# Minibinder design against molybdopterin-guanine dinucleotide biosynthesis protein B

The target was molybdopterin-guanine dinucleotide biosynthesis protein B from a Bacteroidota bacterium.

Target sequence: MKQLPNFLLISGSGQNSGKTTLVCRLISAFKEHHITAVKISPHFHTVDYELPLIEKQDDFVIFREIYADKDKDSSRFLKAGANLVLVVFCKRESLQAAVESLYHHIPPATPVICESGGLALYFKPGLHIFMKKGTPAEKDPVSPPDVSLHFDETETLLRDVSFVNNKWALKKEK

Starting minibinder: MKIKVKDLTEKQKDALRNFLIEVYDTNEAFKELFEETGFDEDDFFTSTEEELQEFLEMYEEVQ

Predicted complex (target, then binder):
Amino acid sequence: MKQLPNFLLISGSGQNSGKTTLVCRLISAFKEHHITAVKISPHFHTVDYELPLIEKQDDFVIFREIYADKDKDSSRFLKAGANLVLVVFCKRESLQAAVESLYHHIPPATPVICESGGLALYFKPGLHIFMKKGTPAEKDPVSPPDVSLHFDETETLLRDVSFVNNKWALKKEK
Amino acid sequence: MKIKVKDLTEKQKDALRNFLIEVYDTNEAFKELFEETGFDEDDFFTSTEEELQEFLEMYEEVQ
Repeated sequence: MKQLPNFLLISGSGQNSGKTTLVCRLISAFKEHHITAVKISPHFHTVDYELPLIEKQDDFVIFREIYADKDKDSSRFLKAGANLVLVVFCKRESLQAAVESLYHHIPPATPVICESGGLALYFKPGLHIFMKKGTPAEKDPVSPPDVSLHFDETETLLRDVSFVNNKWALKKEK
Repeated sequence: MKIKVKDLTEKQKDALRNFLIEVYDTNEAFKELFEETGFDEDDFFTSTEEELQEFLEMYEEVQ
């Protein structure tokens, strides 16, 4: 499995697990590092071409988010202080190729915070955080995360996240 | 015709996922039911056979 040490991956067990809020908090906490934030979306057929186009392929497209005031996740990332926000729309079968292509548009040695449920199917991120809802029937992650937590545990987690030598990790310090 | 996801190839499952994404984006009743059940858009990338069968049944429910 290909490694992406500069990727911090946030995924979750479903709607309202707190994924996007955690991404925004991490962006703000690491604002000095000039975060590239990434949203990977399955909504390929409803793509809105009002955003600047970075790349267009048959089965995926990549846009730069430029609007911080819209009711969407990528706008929230920009409002939180991300230096660059990329939005990927792809068909399910193109997910791996879309991520490989996306990587070429990210500045060198740049910390990436990515909201995606599917990236871990094909890639090992530097750090993978999984958000739980706490329901007995809640969905399991597709790949073992480095940590699973409920939203009310995120403040403690934020203190333990580091980006050092182009790699995201959890520090085990008091 | 009643489709059983377990009988589909992996390519056919991906095509079904892409179809149901279109339904999610264009059919408000399906979107509301899907979200009320606790799923979100990432589940179209990561769904198991059982989950994909559930998504299909939600679609049939709102027809």

Every structure and every effect on binding described here came from computation, and none was measured experimentally.

## The contact with target Q15 and the binder's loops

The first design carried E35S, replacing a glutamate in the binder's second helix that lay against target Q15. Predicted affinity decreased sharply, so the starting sequence remained the baseline. The variant could not be placed reliably on the target; serine may have been too short to reach Q15, or a poorer support for the helix.

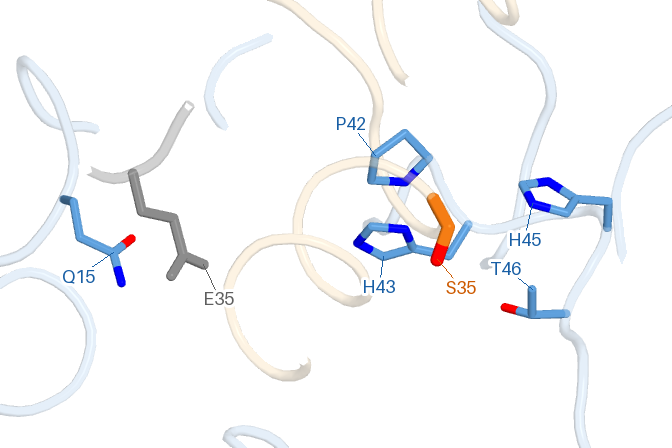
Binder mutation E35S with target Q15, P42 and H43, showing the old side chain in gray, the new one in orange and target residues in blue. The close-ups each come from a single predicted structure, whose polar contacts are dashed; only those that persist from model to model count as bonds in the text.

G38L/F39N changed a binder loop in which G38 grazed target S13, G14 and Q15, and F39 grazed Q15. The design ranked far worse and was dropped. No dependable binding arrangement emerged. Losing either the flexible glycine or the aromatic ring could have reshaped the loop.

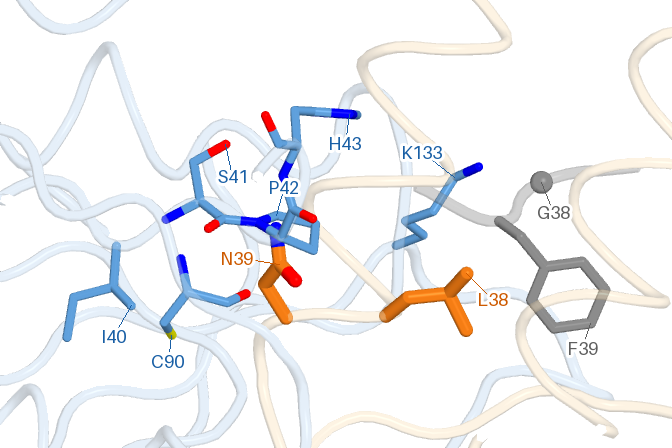
Binder mutations G38L/F39N with target I40, S41, P42 and H43.

K4L altered a lysine near the binder's N-terminus that had no lasting contact with the target. The modelled interaction was essentially unchanged, and the baseline stood. Leucine also stayed clear of the target, which probably explained the indifference.

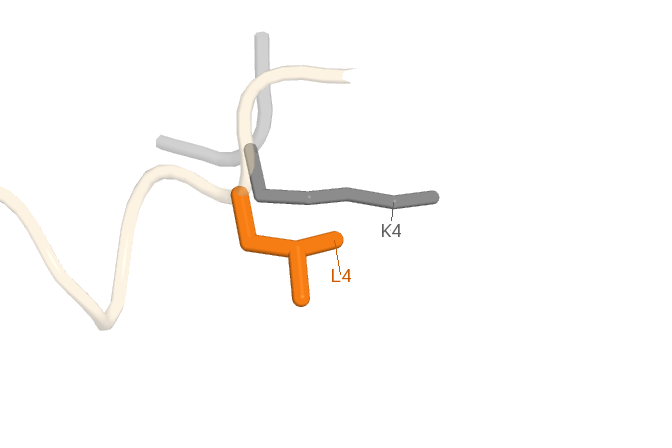
Binder mutation K4L, with no target residue near enough to draw.

## The surface around target P42 and H43

In the binder's first helix, I21F replaced an isoleucine resting on target P42. The mutation was predicted to impair binding severely and was discarded. The model gave no convincing complex, plausibly because the rigid ring needed more room than this site offered.

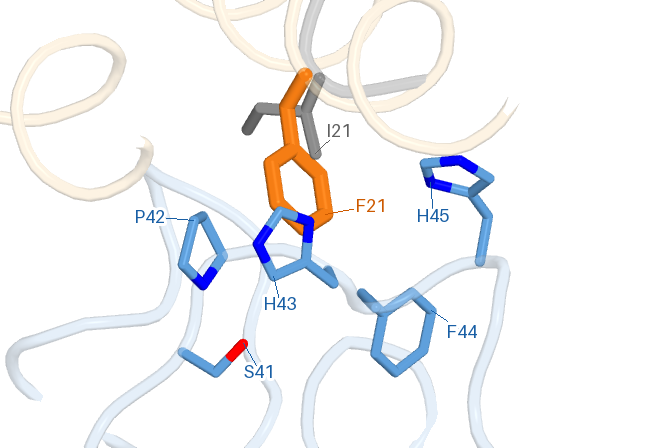
Binder mutation I21F with target S41, P42 and H43.

One turn along, D25F removed an aspartate that hydrogen-bonded to target H43 and H45 and lay against both and T46. The modelled interface improved, and this design became the baseline. F25 packed against H43 without those hydrogen bonds. Binder F44 now met target P42, binder E41 hydrogen-bonded to target S41, and the backbone of binder S47 bonded to target R92, while binder Y24 and E41 lost their packing with H43. An aromatic face may have suited the histidine better than a carboxylate, which is costly to strip of water.

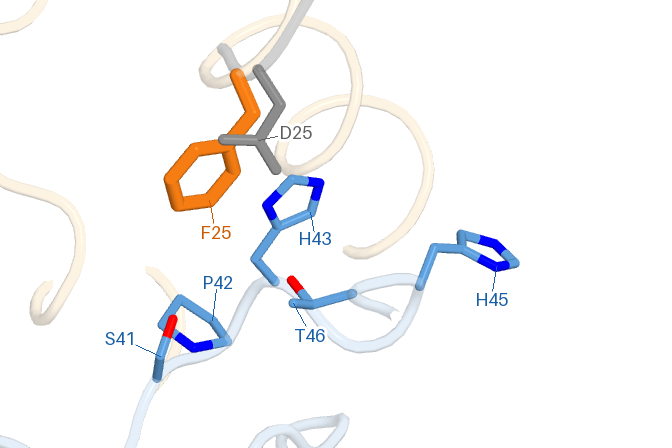
Binder mutation D25F with target P42, H43, H45 and T46.

I21V/F45W shortened the binder's isoleucine at target P42 and enlarged F45, in the third helix. That phenylalanine nestled among target I40, S41, P42, C90, R92 and L95, its backbone hydrogen-bonded to R92. The modelled interaction became much weaker, and neither mutation was kept. The binder's position was left uncertain. Tryptophan could have overfilled the pocket, although a contribution from valine could not be excluded.

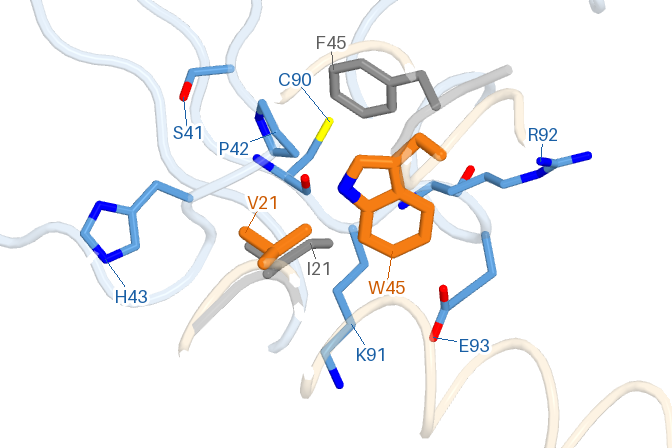
Binder mutations I21V/F45W with target P42, C90, K91 and R92.

## Target R92 and the neighboring contacts

The next design combined R17A/T37N. Binder R17, in the first helix, pressed against the like-charged target R92, whereas T37, in the second, had no persistent target contact. Predicted affinity increased, and both mutations entered the baseline. A17 still touched R92, and N37 remained off the interface. R92 gained a salt bridge with binder D14 and hydrogen bonds with S47 and the F44 backbone, replacing those with the F45 and S47 backbones. Relief of charge repulsion was the likely cause, though R17A was not tested alone.

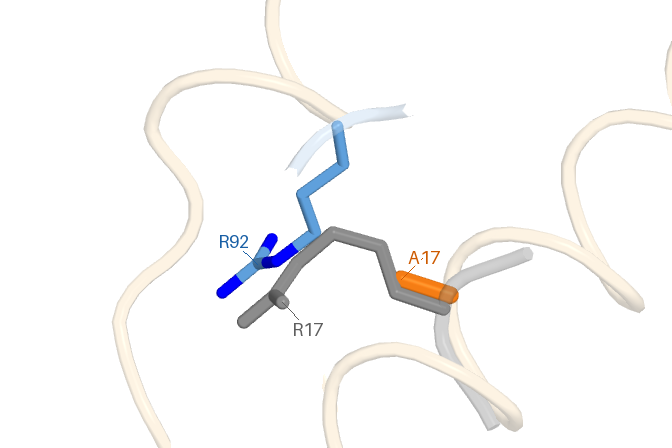
Binder mutation R17A with target R92.

A17P/E41I changed the binder's new alanine beside target R92, together with a third-helix glutamate that hydrogen-bonded to target S41 and lay against P42. The modelled interface deteriorated greatly, so the pair was rejected. P17 and I41 still touched R92 and P42, respectively, but the bond to S41 disappeared, as did the salt bridge from binder D14 to R92. New contacts, including binder T46 with target L121 and K139, evidently did not compensate. Proline may have distorted the first helix, and isoleucine could not replace the polar bond.

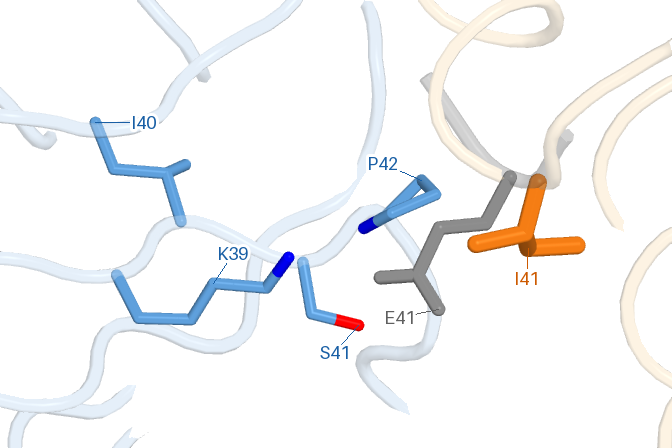
Binder mutation E41I with target K39, I40, S41 and P42.

E35G/S47T replaced the binder's glutamate at target Q15 and the loop serine that hydrogen-bonded to target R92. This design ranked much worse and left the baseline in place. No trustworthy complex was obtained. Glycine, like serine earlier, may have cost both the Q15 contact and helical stability, but the effect of threonine could not be separated.

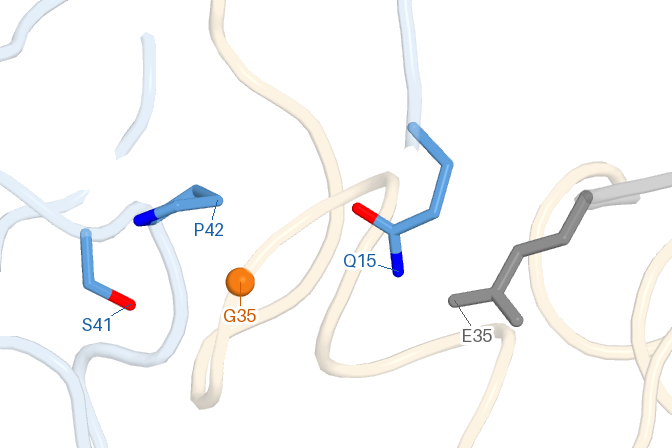
Binder mutation E35G with target Q15, S41 and P42.

In I21A/S47A, alanines replaced the binder's isoleucine, by then against target P42 and H43, and the serine bonded to target R92. The pair was predicted to improve binding and was adopted as the baseline. A21 still touched P42, A47 bonded to R92 through its backbone, and binder F25 now reached P42 as well. Binder E22 lost a hydrogen bond to target H43, and binder D42 lost its salt bridge to target K19 and its packing with G117. A smaller residue at 21 may have let F25 settle closer, consistent with the crowding suspected for I21F, though neither alanine was tested separately.

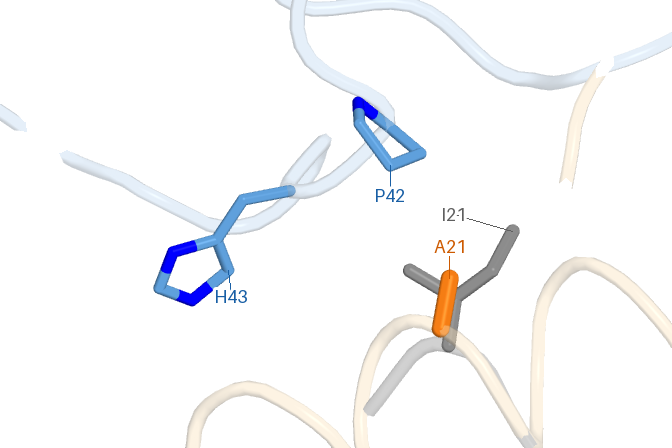
Binder mutation I21A with target P42 and H43.

K13M/D14N altered adjacent residues of the binder's first helix. K13 had no stable target contact, while D14 formed the salt bridge to target R92 and lay against the like-charged E93. Predicted affinity held about level, and the mutations were not retained. M13 made no steady contact either; N14 hydrogen-bonded to R92 and still touched E93. Removing the charge probably gave up an attraction and a repulsion of similar worth.

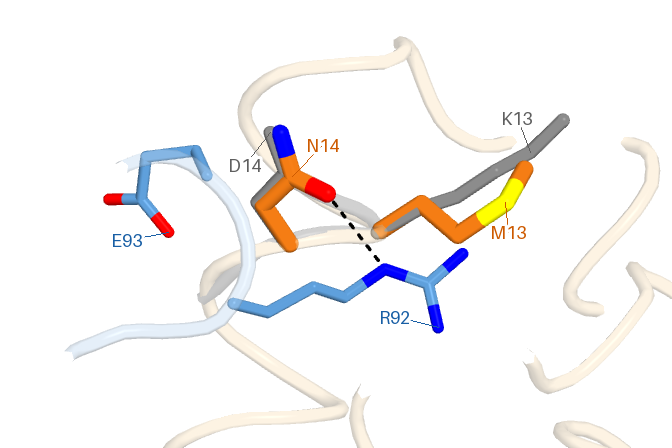
Binder mutations K13M/D14N with target R92 and E93.

## The flanks of the interface and the binder's third helix

I3F/E35L paired a change at binder I3, away from the interface, with another replacement of the glutamate against target Q15. The design ranked about equal to the baseline, which was kept. F3 stayed off the target, and L35 preserved the packing with Q15. Given the serine and glycine results, position 35 appeared to need a sizeable, helix-friendly side chain more than a charge.

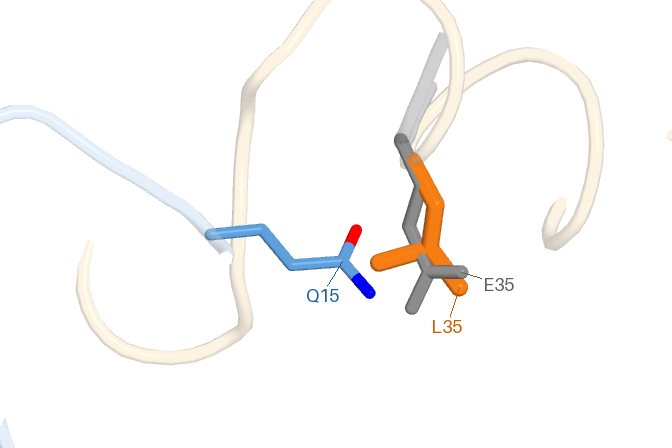
Binder mutation E35L with target Q15.

D14N/F30Y again replaced the binder's aspartate beside target R92 and E93, along with a second-helix phenylalanine lacking regular target contact. The modelled interaction became neither appreciably stronger nor weaker, and the baseline was unchanged. N14 again hydrogen-bonded to R92, and the hydroxyl of Y30 apparently found no partner on the target.

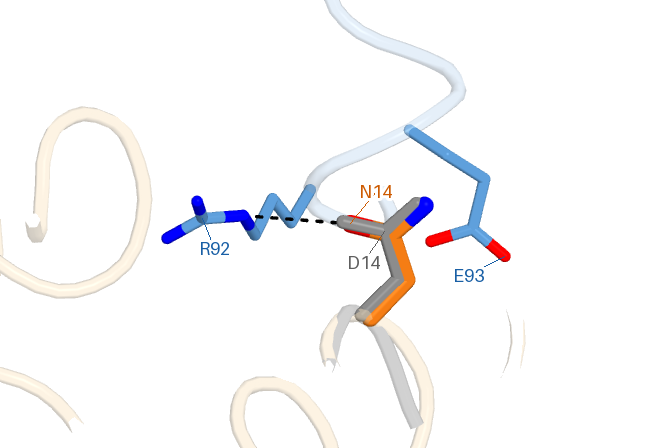
Binder mutation D14N with target R92 and E93.

D14N/Q53H combined the same change at target R92 and E93 with one at binder Q53, a fourth-helix residue off the interface. Little effect on binding was predicted, and neither mutation was carried forward. H53 did not engage the target, and N14 behaved as before, reinforcing the inference that a neutral hydrogen bond sufficed there.

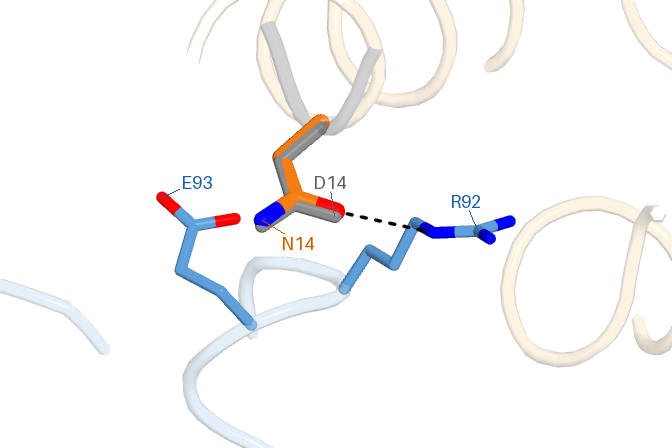
Binder mutation D14N, from the D14N/Q53H design, with target R92 and E93.

E22N/F44Y changed binder E22, which only brushed target H43 and H45, and binder F44, which rested on target P42 and bonded to R92 through its backbone. Predicted affinity fell steeply, and the design was set aside. The model could not settle on a bound arrangement. The tyrosine hydroxyl may have fitted poorly in a tightly packed site, or asparagine may have weakened the first helix.

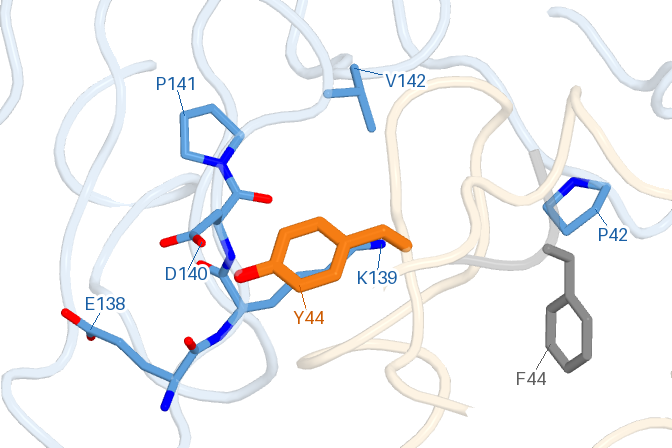
Binder mutation F44Y with target P42, K139 and V142.

V5A trimmed a valine in the binder's N-terminal loop that made no sustained target contact. The modelled interface was no better or worse to any clear degree, so valine stayed. Alanine likewise remained apart from the target, suggesting that this side chain mattered little.

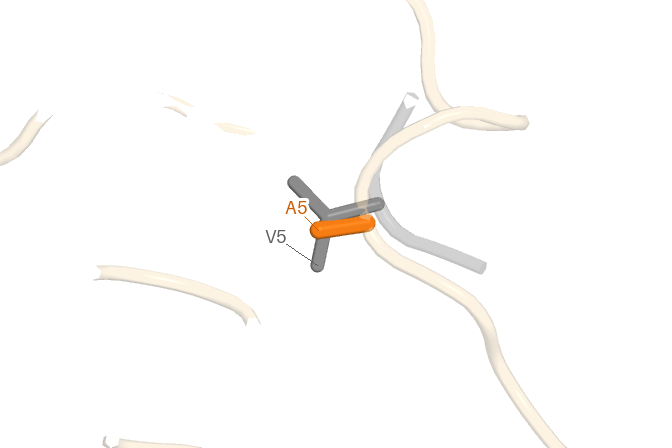
Binder mutation V5A, with no target residue within drawing distance.

G38Q replaced the binder's loop glycine, which lightly touched target S13, G14 and Q15. The modelled interaction weakened drastically, and glycine was retained. As with G38L/F39N, no reliable complex resulted. Such faint contacts hardly explained the loss; more probably the loop needed a backbone conformation, or a tight fit, that favored glycine.

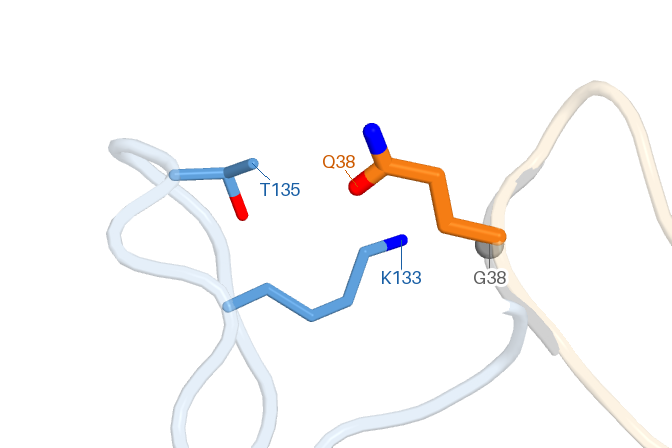
Binder mutation G38Q with target K133 and T135.

## What the predictions favored

The best design carried R17A/I21A/D25F/T37N/S47A. It ranked far better than the starting sequence, and its interface was predicted with confidence.

Final minibinder: MKIKVKDLTEKQKDALANFLAEVYFTNEAFKELFEENGFDEDDFFTATEEELQEFLEMYEEVQ

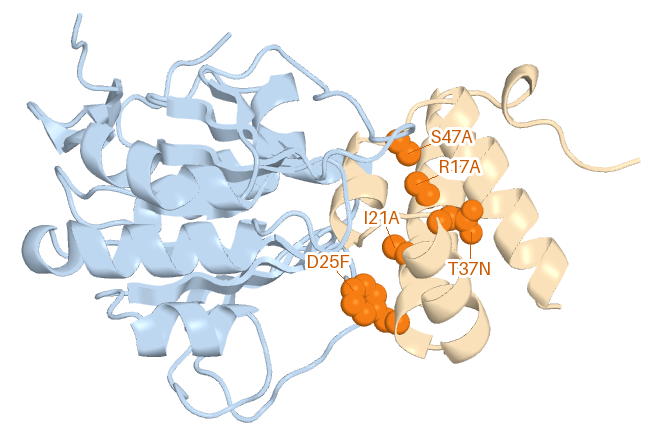
The whole final complex, with the target in pale blue, the binder in pale orange and side chains differing from the start as orange spheres.

The predictions favored a nonpolar core around target P42. Binder F45 occupied the pocket lined by target I40, S41, P42, C90, R92 and L95, while F44 and F25 covered P42, with F25 also against H43. A small alanine suited binder position 21. Designs with more bulk at 21, 44 or 45 fared badly, although only I21F was tested alone.

At target R92, the models favored a small, uncharged residue at binder position 17, aspartate or asparagine at 14, and backbone hydrogen bonds from 44 and 47. Binder N18 added hydrogen bonds to target R92 and E93. The acidic binder residues D40, E41 and D43 paired with target K19, K39 and K139, respectively, although the value of these bridges was never isolated.

Beside target Q15, the predictions favored glutamate or leucine at binder position 35 and glycine at 38, while the N-terminal loop tolerated the changes tried. They argued against a very small residue at 35, any replacement tried at 38, a positive charge facing target R92, and proline at 17 combined with a nonpolar residue at 41.